Client: How does a small protein cover a patch of leucine, isoleucine and valine when polar groups, content in water, lie among them? That is the problem at this site on type III pantothenate kinase from Bacteroidales.

The target sequence is: MHPGRDLLVIDAGTAITFELIEASGLYVGGNISPGLTTRFKALNFYTKRLPLVTEQEDVPLIGRHTEEAVRAGVVNGMIYEIRGYMETLRERYPDLLVFLTGGHSFYFERRLKKHTFAGLYADINLVLTGLNRILEYNVEN

My starting minibinder, 63 residues long, is: DEELRRLIKEFQRMVLEGASKEELEKFKKKVERAIAEYERQGKDTRDIRALSIYAMVVILLNR

Here is the predicted structure of the unmutated complex.
Amino acid sequence: MHPGRDLLVIDAGTAITFELIEASGLYVGGNISPGLTTRFKALNFYTKRLPLVTEQEDVPLIGRHTEEAVRAGVVNGMIYEIRGYMETLRERYPDLLVFLTGGHSFYFERRLKKHTFAGLYADINLVLTGLNRILEYNVEN
Amino acid sequence: DEELRRLIKEFQRMVLEGASKEELEKFKKKVERAIAEYERQGKDTRDIRALSIYAMVVILLNR
Repeated sequence: MHPGRDLLVIDAGTAITFELIEASGLYVGGNISPGLTTRFKALNFYTKRLPLVTEQEDVPLIGRHTEEAVRAGVVNGMIYEIRGYMETLRERYPDLLVFLTGGHSFYFERRLKKHTFAGLYADINLVLTGLNRILEYNVEN
Repeated sequence: DEELRRLIKEFQRMVLEGASKEELEKFKKKVERAIAEYERQGKDTRDIRALSIYAMVVILLNR
């Protein structure tokens, strides 16, 4: 039987979250940051005169106008966060499987190129093994 | 932790019996409420949060 793979689940919703599950089924933990729309709203709310910006397909690396600067900073910043987690974690987990989900998943998937994310085919046995590990630890402790 | 144990056993049964996506989503909401209760009690939430993430994975696999 081939062992499962380590899994990073990225949920791009109101918050963007990064959840790490090892091939053994062990849930390592996860990180939480503001999501796409939340970052746009925060800049509008906390900074005088910055407009409320929404996502668009065309996003330059460097903005030339206020609205472009906000869009470029937020969108590219999140892309770099996603790439950074994937690259850094792959140093420790070379076979890491990365799955992107959530309301903005397609938006980021298009920008990160489709071959960056493998489809989710995590074995259900990963989940069952993880649950049994939790049960064993709670009995022993 | 009897509550965590009961939730895990319920979820294991749901997975093995092939519970619907709707049933799994209801279960995930139940776990999220339990997480909030653990937080109010100052209890360690690592394992019950793991259960919520496992539920999310199973829901995604059922697409």

Consultant: Every structure and every verdict on binding here comes from computation, with nothing measured. The binder uses two helices. Helix 1 lays I8, F11 and Q12 against target L131, while helix 3 runs from target Y27 and I134 across V127 to F99. Each mutant is compared with the working design, meaning the best so far.

Client: What does D47→N do?

Consultant: Predicted binding is unchanged. This helix 3 aspartate rests against target I134, and the neutral asparagine keeps that contact while reaching N138. Nearby, contacts with target Y27 are reshuffled, and binder Y54 loses its hydrogen bond to the backbone of target G25. Gains and losses may cancel, and the edit is not kept.

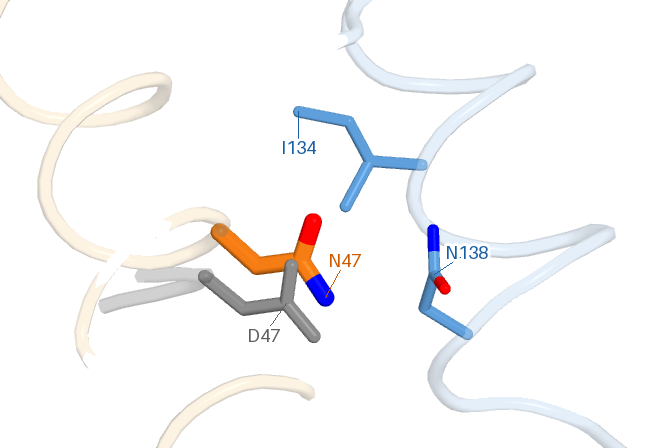
D47→N beside target I134 and N138, with the old side chain gray, the new one orange and target residues blue. Each close-up shows one of several predicted models, with close polar atoms joined by dashes; the description keeps to bonds found in a majority of the models.

Client: And R49→K?

Consultant: It is predicted to diminish binding. Binder R49, on helix 3, hydrogen-bonds to target Y27, whereas the lysine mutant cannot be placed reliably. Since the charge is the same, arginine's reach or its flat guanidinium group may be what matters.

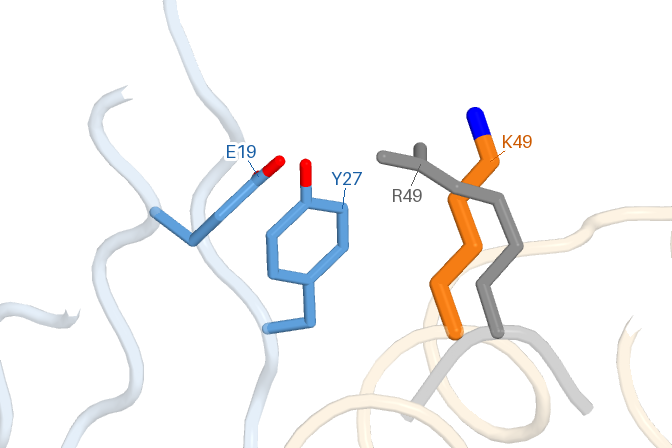
R49→K with target E19 and Y27.

Client: How does D47→E/V58→A fare?

Consultant: It comes out about level in the prediction. The longer glutamate stays against target I134 and adds a hydrogen bond to N138. Farther along helix 3, valine sits against target I124 and V127, which alanine only grazes. The effects could offset each other or both be small. The starting sequence remains the working design.

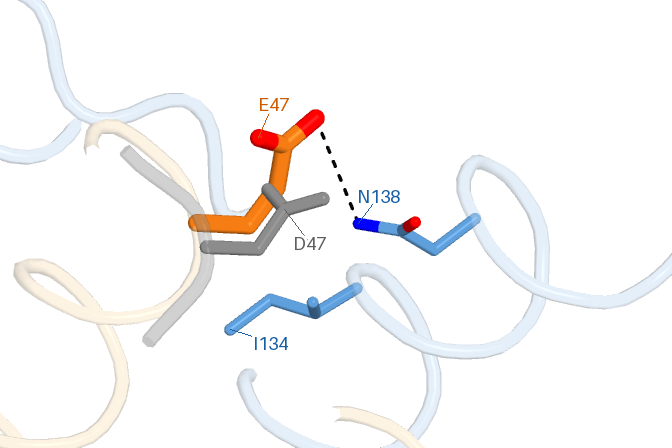
D47→E with target I134 and N138.

Client: What about reversing a charge with R5→E?

Consultant: That mutant underperforms in silico. Binder R5, on helix 1, only skims target L135, N138 and V139, and there is no trustworthy arrangement for the glutamate version. Such faint contacts with uncharged residues do not explain the loss.

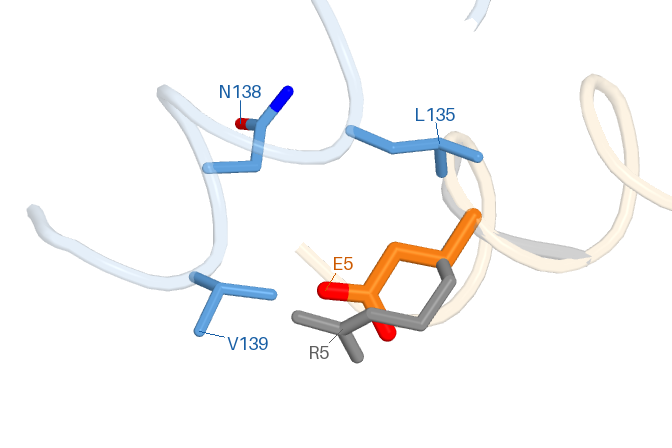
R5→E laid onto the earlier design's pose, near target L135, N138 and V139.

Client: What happens with I53→A?

Consultant: Predicted binding holds about steady. The helix 3 isoleucine touches target E19, I21 and Y27, and alanine gives up I21. Meanwhile binder M56 meets target T101 and binder V57 meets target L7, which may compensate. Bulk at 53 seems dispensable here, though the working design keeps isoleucine.

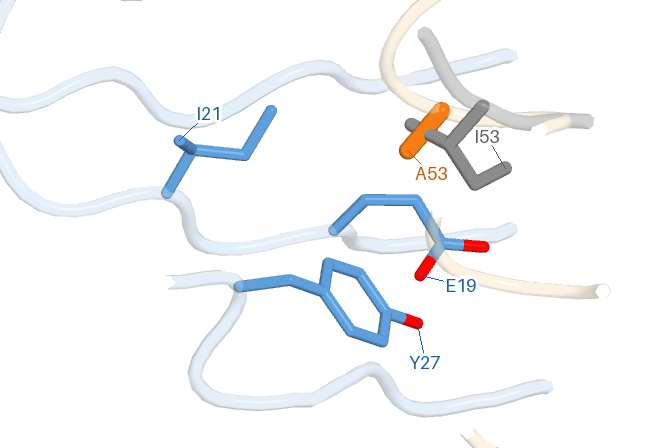
I53→A with target E19, I21 and Y27.

Client: And R5→K?

Consultant: It ties with the working design in silico. Lysine brushes target L135 and V139, much as arginine does. Set beside the glutamate result, this suggests that positive charge suits the position, although no charged partner is evident on the target.

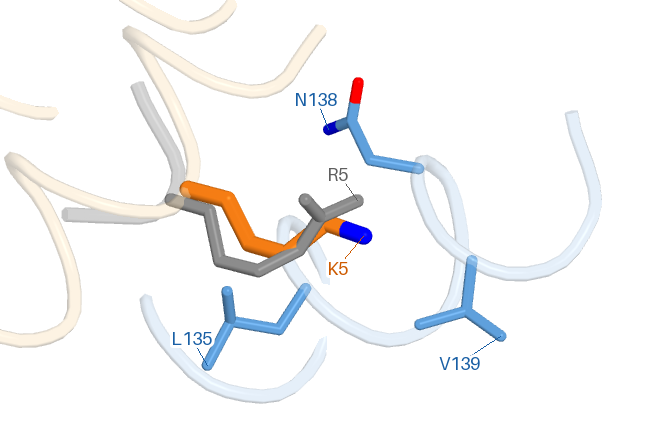
R5→K near target L135, N138 and V139.

Client: How about two aromatic rings, K9→W/A50→Y?

Consultant: The pair comes out behind in the prediction. Binder K9 on helix 1 hardly reaches target L135, while A50 on helix 3 lies directly against target Y27. The mutant's placement is uncertain. Tyrosine may be too large for alanine's space, but either edit could be responsible.

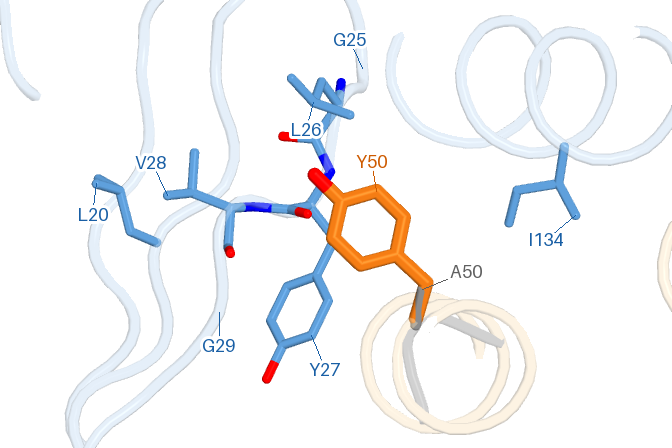
A50→Y laid onto the earlier design's pose, among target residues including G25, Y27 and I134.

Client: What does V58→M give?

Consultant: There is no real change in predicted binding, so it is not retained. Methionine covers target I124 and V127 just as valine does, and binder F11 gains contact with V127. This hydrophobic spot appears to accept a longer, flexible chain without rewarding it.

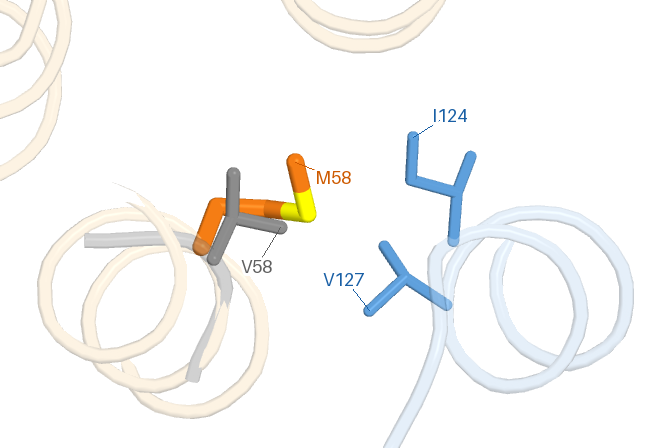
V58→M with target I124 and V127.

Client: And the combination D47→N/V58→A?

Consultant: It is predicted to boost binding and becomes the working design. Asparagine keeps aspartate's contact with target I134, while alanine draws back from I124 and V127. Binder F11 now meets target V127, R49 leans on target Y27, and I53 reaches target V9. Binder A50 leaves Y27, and Y54 loses its bond to target G25.

Neither D47→N alone nor V58→A alongside D47→E moves the prediction, so I credit the pair. Perhaps together they let the helices settle differently.

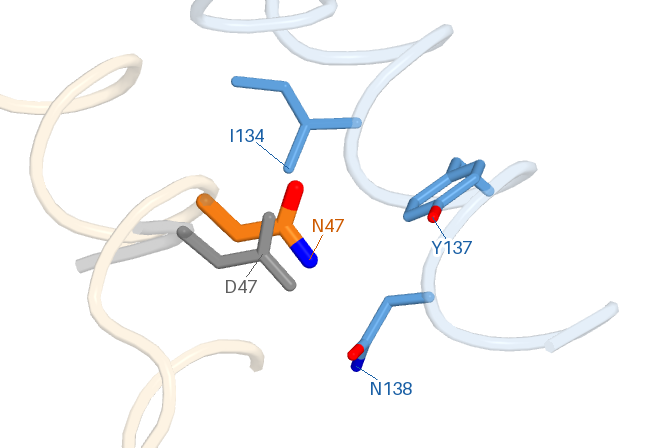
D47→N with target I134, Y137 and N138.

Client: From there, what does R46→M do?

Consultant: Predicted binding is reduced. Both side chains lie against target Y27 from helix 3. Hydrogen bonds from binder R49 and Y54 return, but I53 loses target V9 and V57 loses target F99. The lost packing may outweigh the restored bonds, and arginine stays.

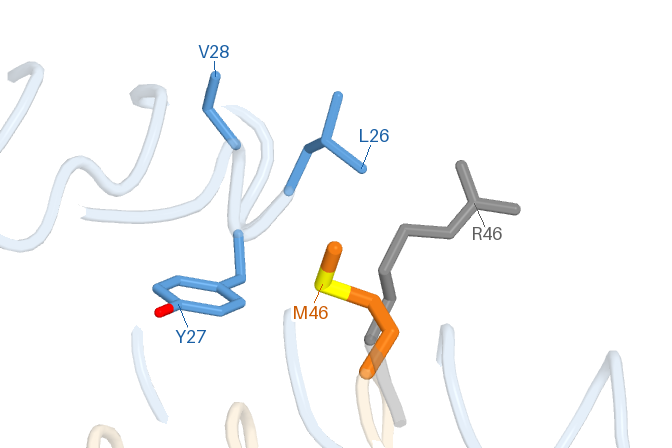
R46→M with target L26, Y27 and V28.

Client: And A50→L?

Consultant: It comes out far behind in the prediction. In the working design, alanine nestles against target I134; with leucine, no dependable bound arrangement emerges. I infer that the helix passes too close to the target for a large side chain, even a hydrophobic one. That also fits the mutant carrying tyrosine here.

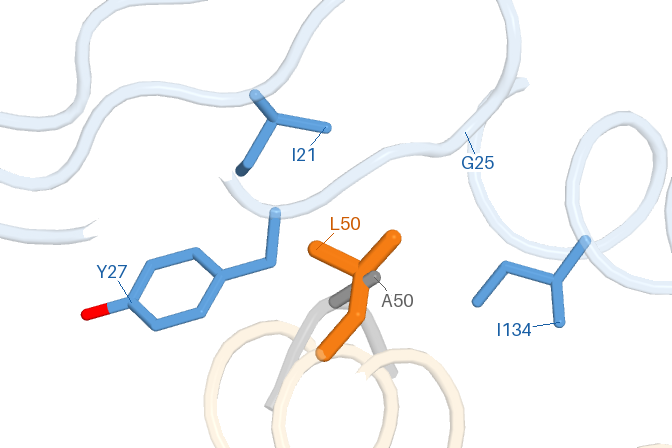
A50→L with target I21, G25, Y27 and I134.

Client: What about M56→K?

Consultant: Predicted binding is greatly improved, and the edit is carried forward. Methionine on helix 3 touches target T101, whereas lysine forms salt bridges with target D11 and E19. Its similarly slender chain ends in a positive charge that complements those carboxylates, which probably explains the gain. Binder A58 also closes on target V127 and L61 on target G119, while L60 leaves T101.

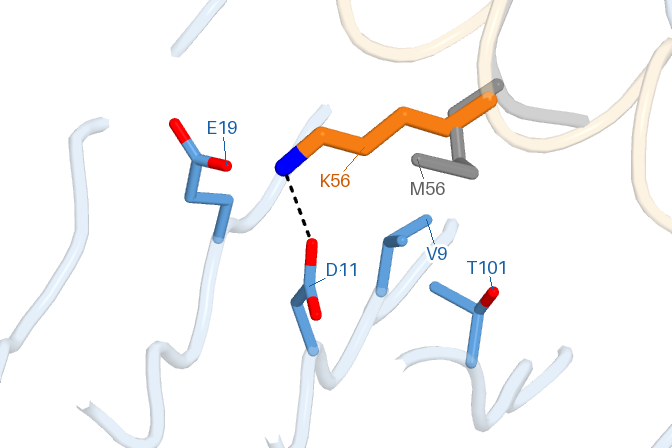
M56→K with target V9, D11, E19 and T101.

Client: How does N47→K/A58→V compare?

Consultant: It underperforms the working design in silico. Lysine touches target I134 and Y137, as asparagine does in this background, and finds no salt bridge. Valine regains target I124, but binder L61 loses target G119. Either the charge or the restored bulk could be the cost, and neither edit is kept.

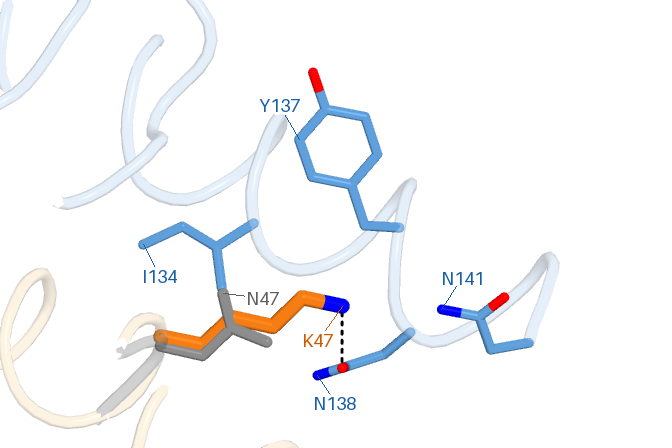
N47→K with target I134, Y137, N138 and N141.

Client: What is the result for F11→L?

Consultant: This mutant comes out ahead in the prediction and is the new working design. Leucine on helix 1 rests on target L131, as phenylalanine does, and binder L60 recovers target T101. The smaller aliphatic chain may seat the binder more comfortably, though the contacts change too little to establish why.

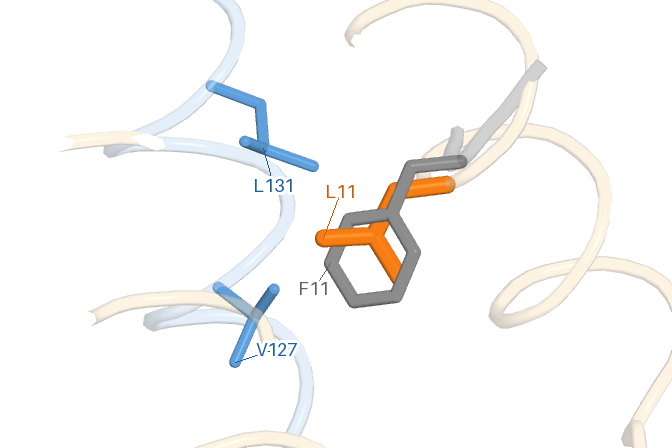
F11→L with target V127 and L131.

Client: And R5→S/R63→M?

Consultant: That pair is predicted to diminish binding sharply. Serine replaces arginine's glancing contacts with a hydrogen bond to target N138, which binder D1 and L4 also engage. Position 63, in the binder's terminal loop, has no lasting target contact before or after, but nearby L61 loses target G119 and I124. The binder may gain at one edge at the other's expense. I cannot separate the edits, and both are dropped.

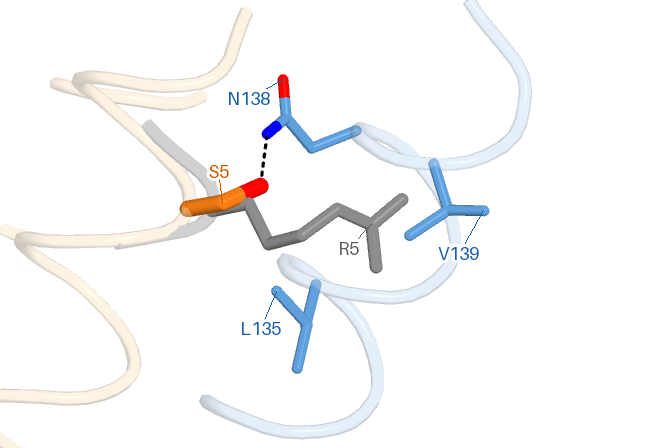
R5→S with target L135, N138 and V139.

Client: What does N47→I do?

Consultant: Predicted binding is greatly reduced. Asparagine lies against target I134, while isoleucine loses that contact and meets Y137 and N138 instead. A branched, nonpolar side chain may fit this partly polar edge poorly, so asparagine stays.

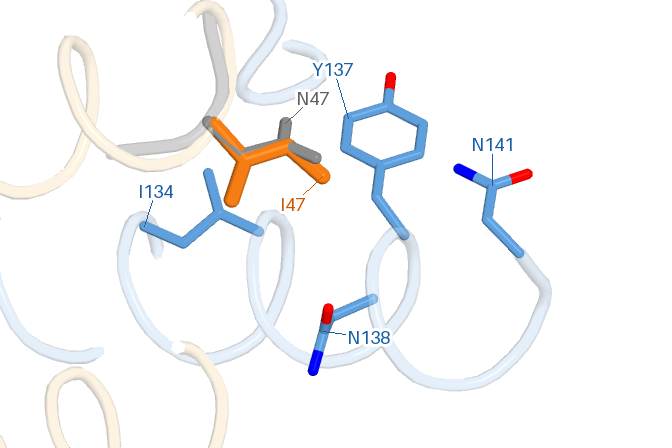
N47→I with target I134, Y137, N138 and N141.

Client: Which design ranks highest overall?

Consultant: The one carrying F11→L/D47→N/M56→K/V58→A, which far outperforms the start in silico and has a confidently predicted interface.

Its sequence is: DEELRRLIKELQRMVLEGASKEELEKFKKKVERAIAEYERQGKDTRNIRALSIYAKVAILLNR

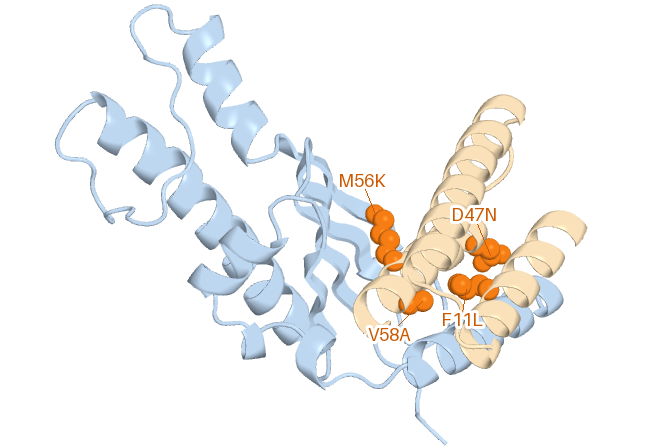
The whole final complex, with the target pale blue, the binder pale orange and the side chains of F11→L/D47→N/M56→K/V58→A as orange spheres.

Client: So what does this target want from a binder?

Consultant: The predictions favor a close-fitting hydrophobic face, plus lysine at binder position 56 to pair with target D11 and E19. On helix 1, I8, L11, V15 and L16 cover the target's aliphatic residues from I124 to L135, with leucine preferred to phenylalanine at 11, and Q12 hydrogen-bonds to target N132. On helix 3, Y54 spans target residues including I21, V127 and L131, with I53, V57, L60 and L61 extending the packing. Apart from 11, 53 and 56, those roles rest on modelled contacts alone.

The predictions also favor binder arginines at 46 and 49 beside target Y27, a positive residue at 5, alanine at 50, and asparagine at 47 together with alanine at 58. They argue against bulk at 50, isoleucine at 47, glutamate at 5, methionine at 46 and lysine at 49.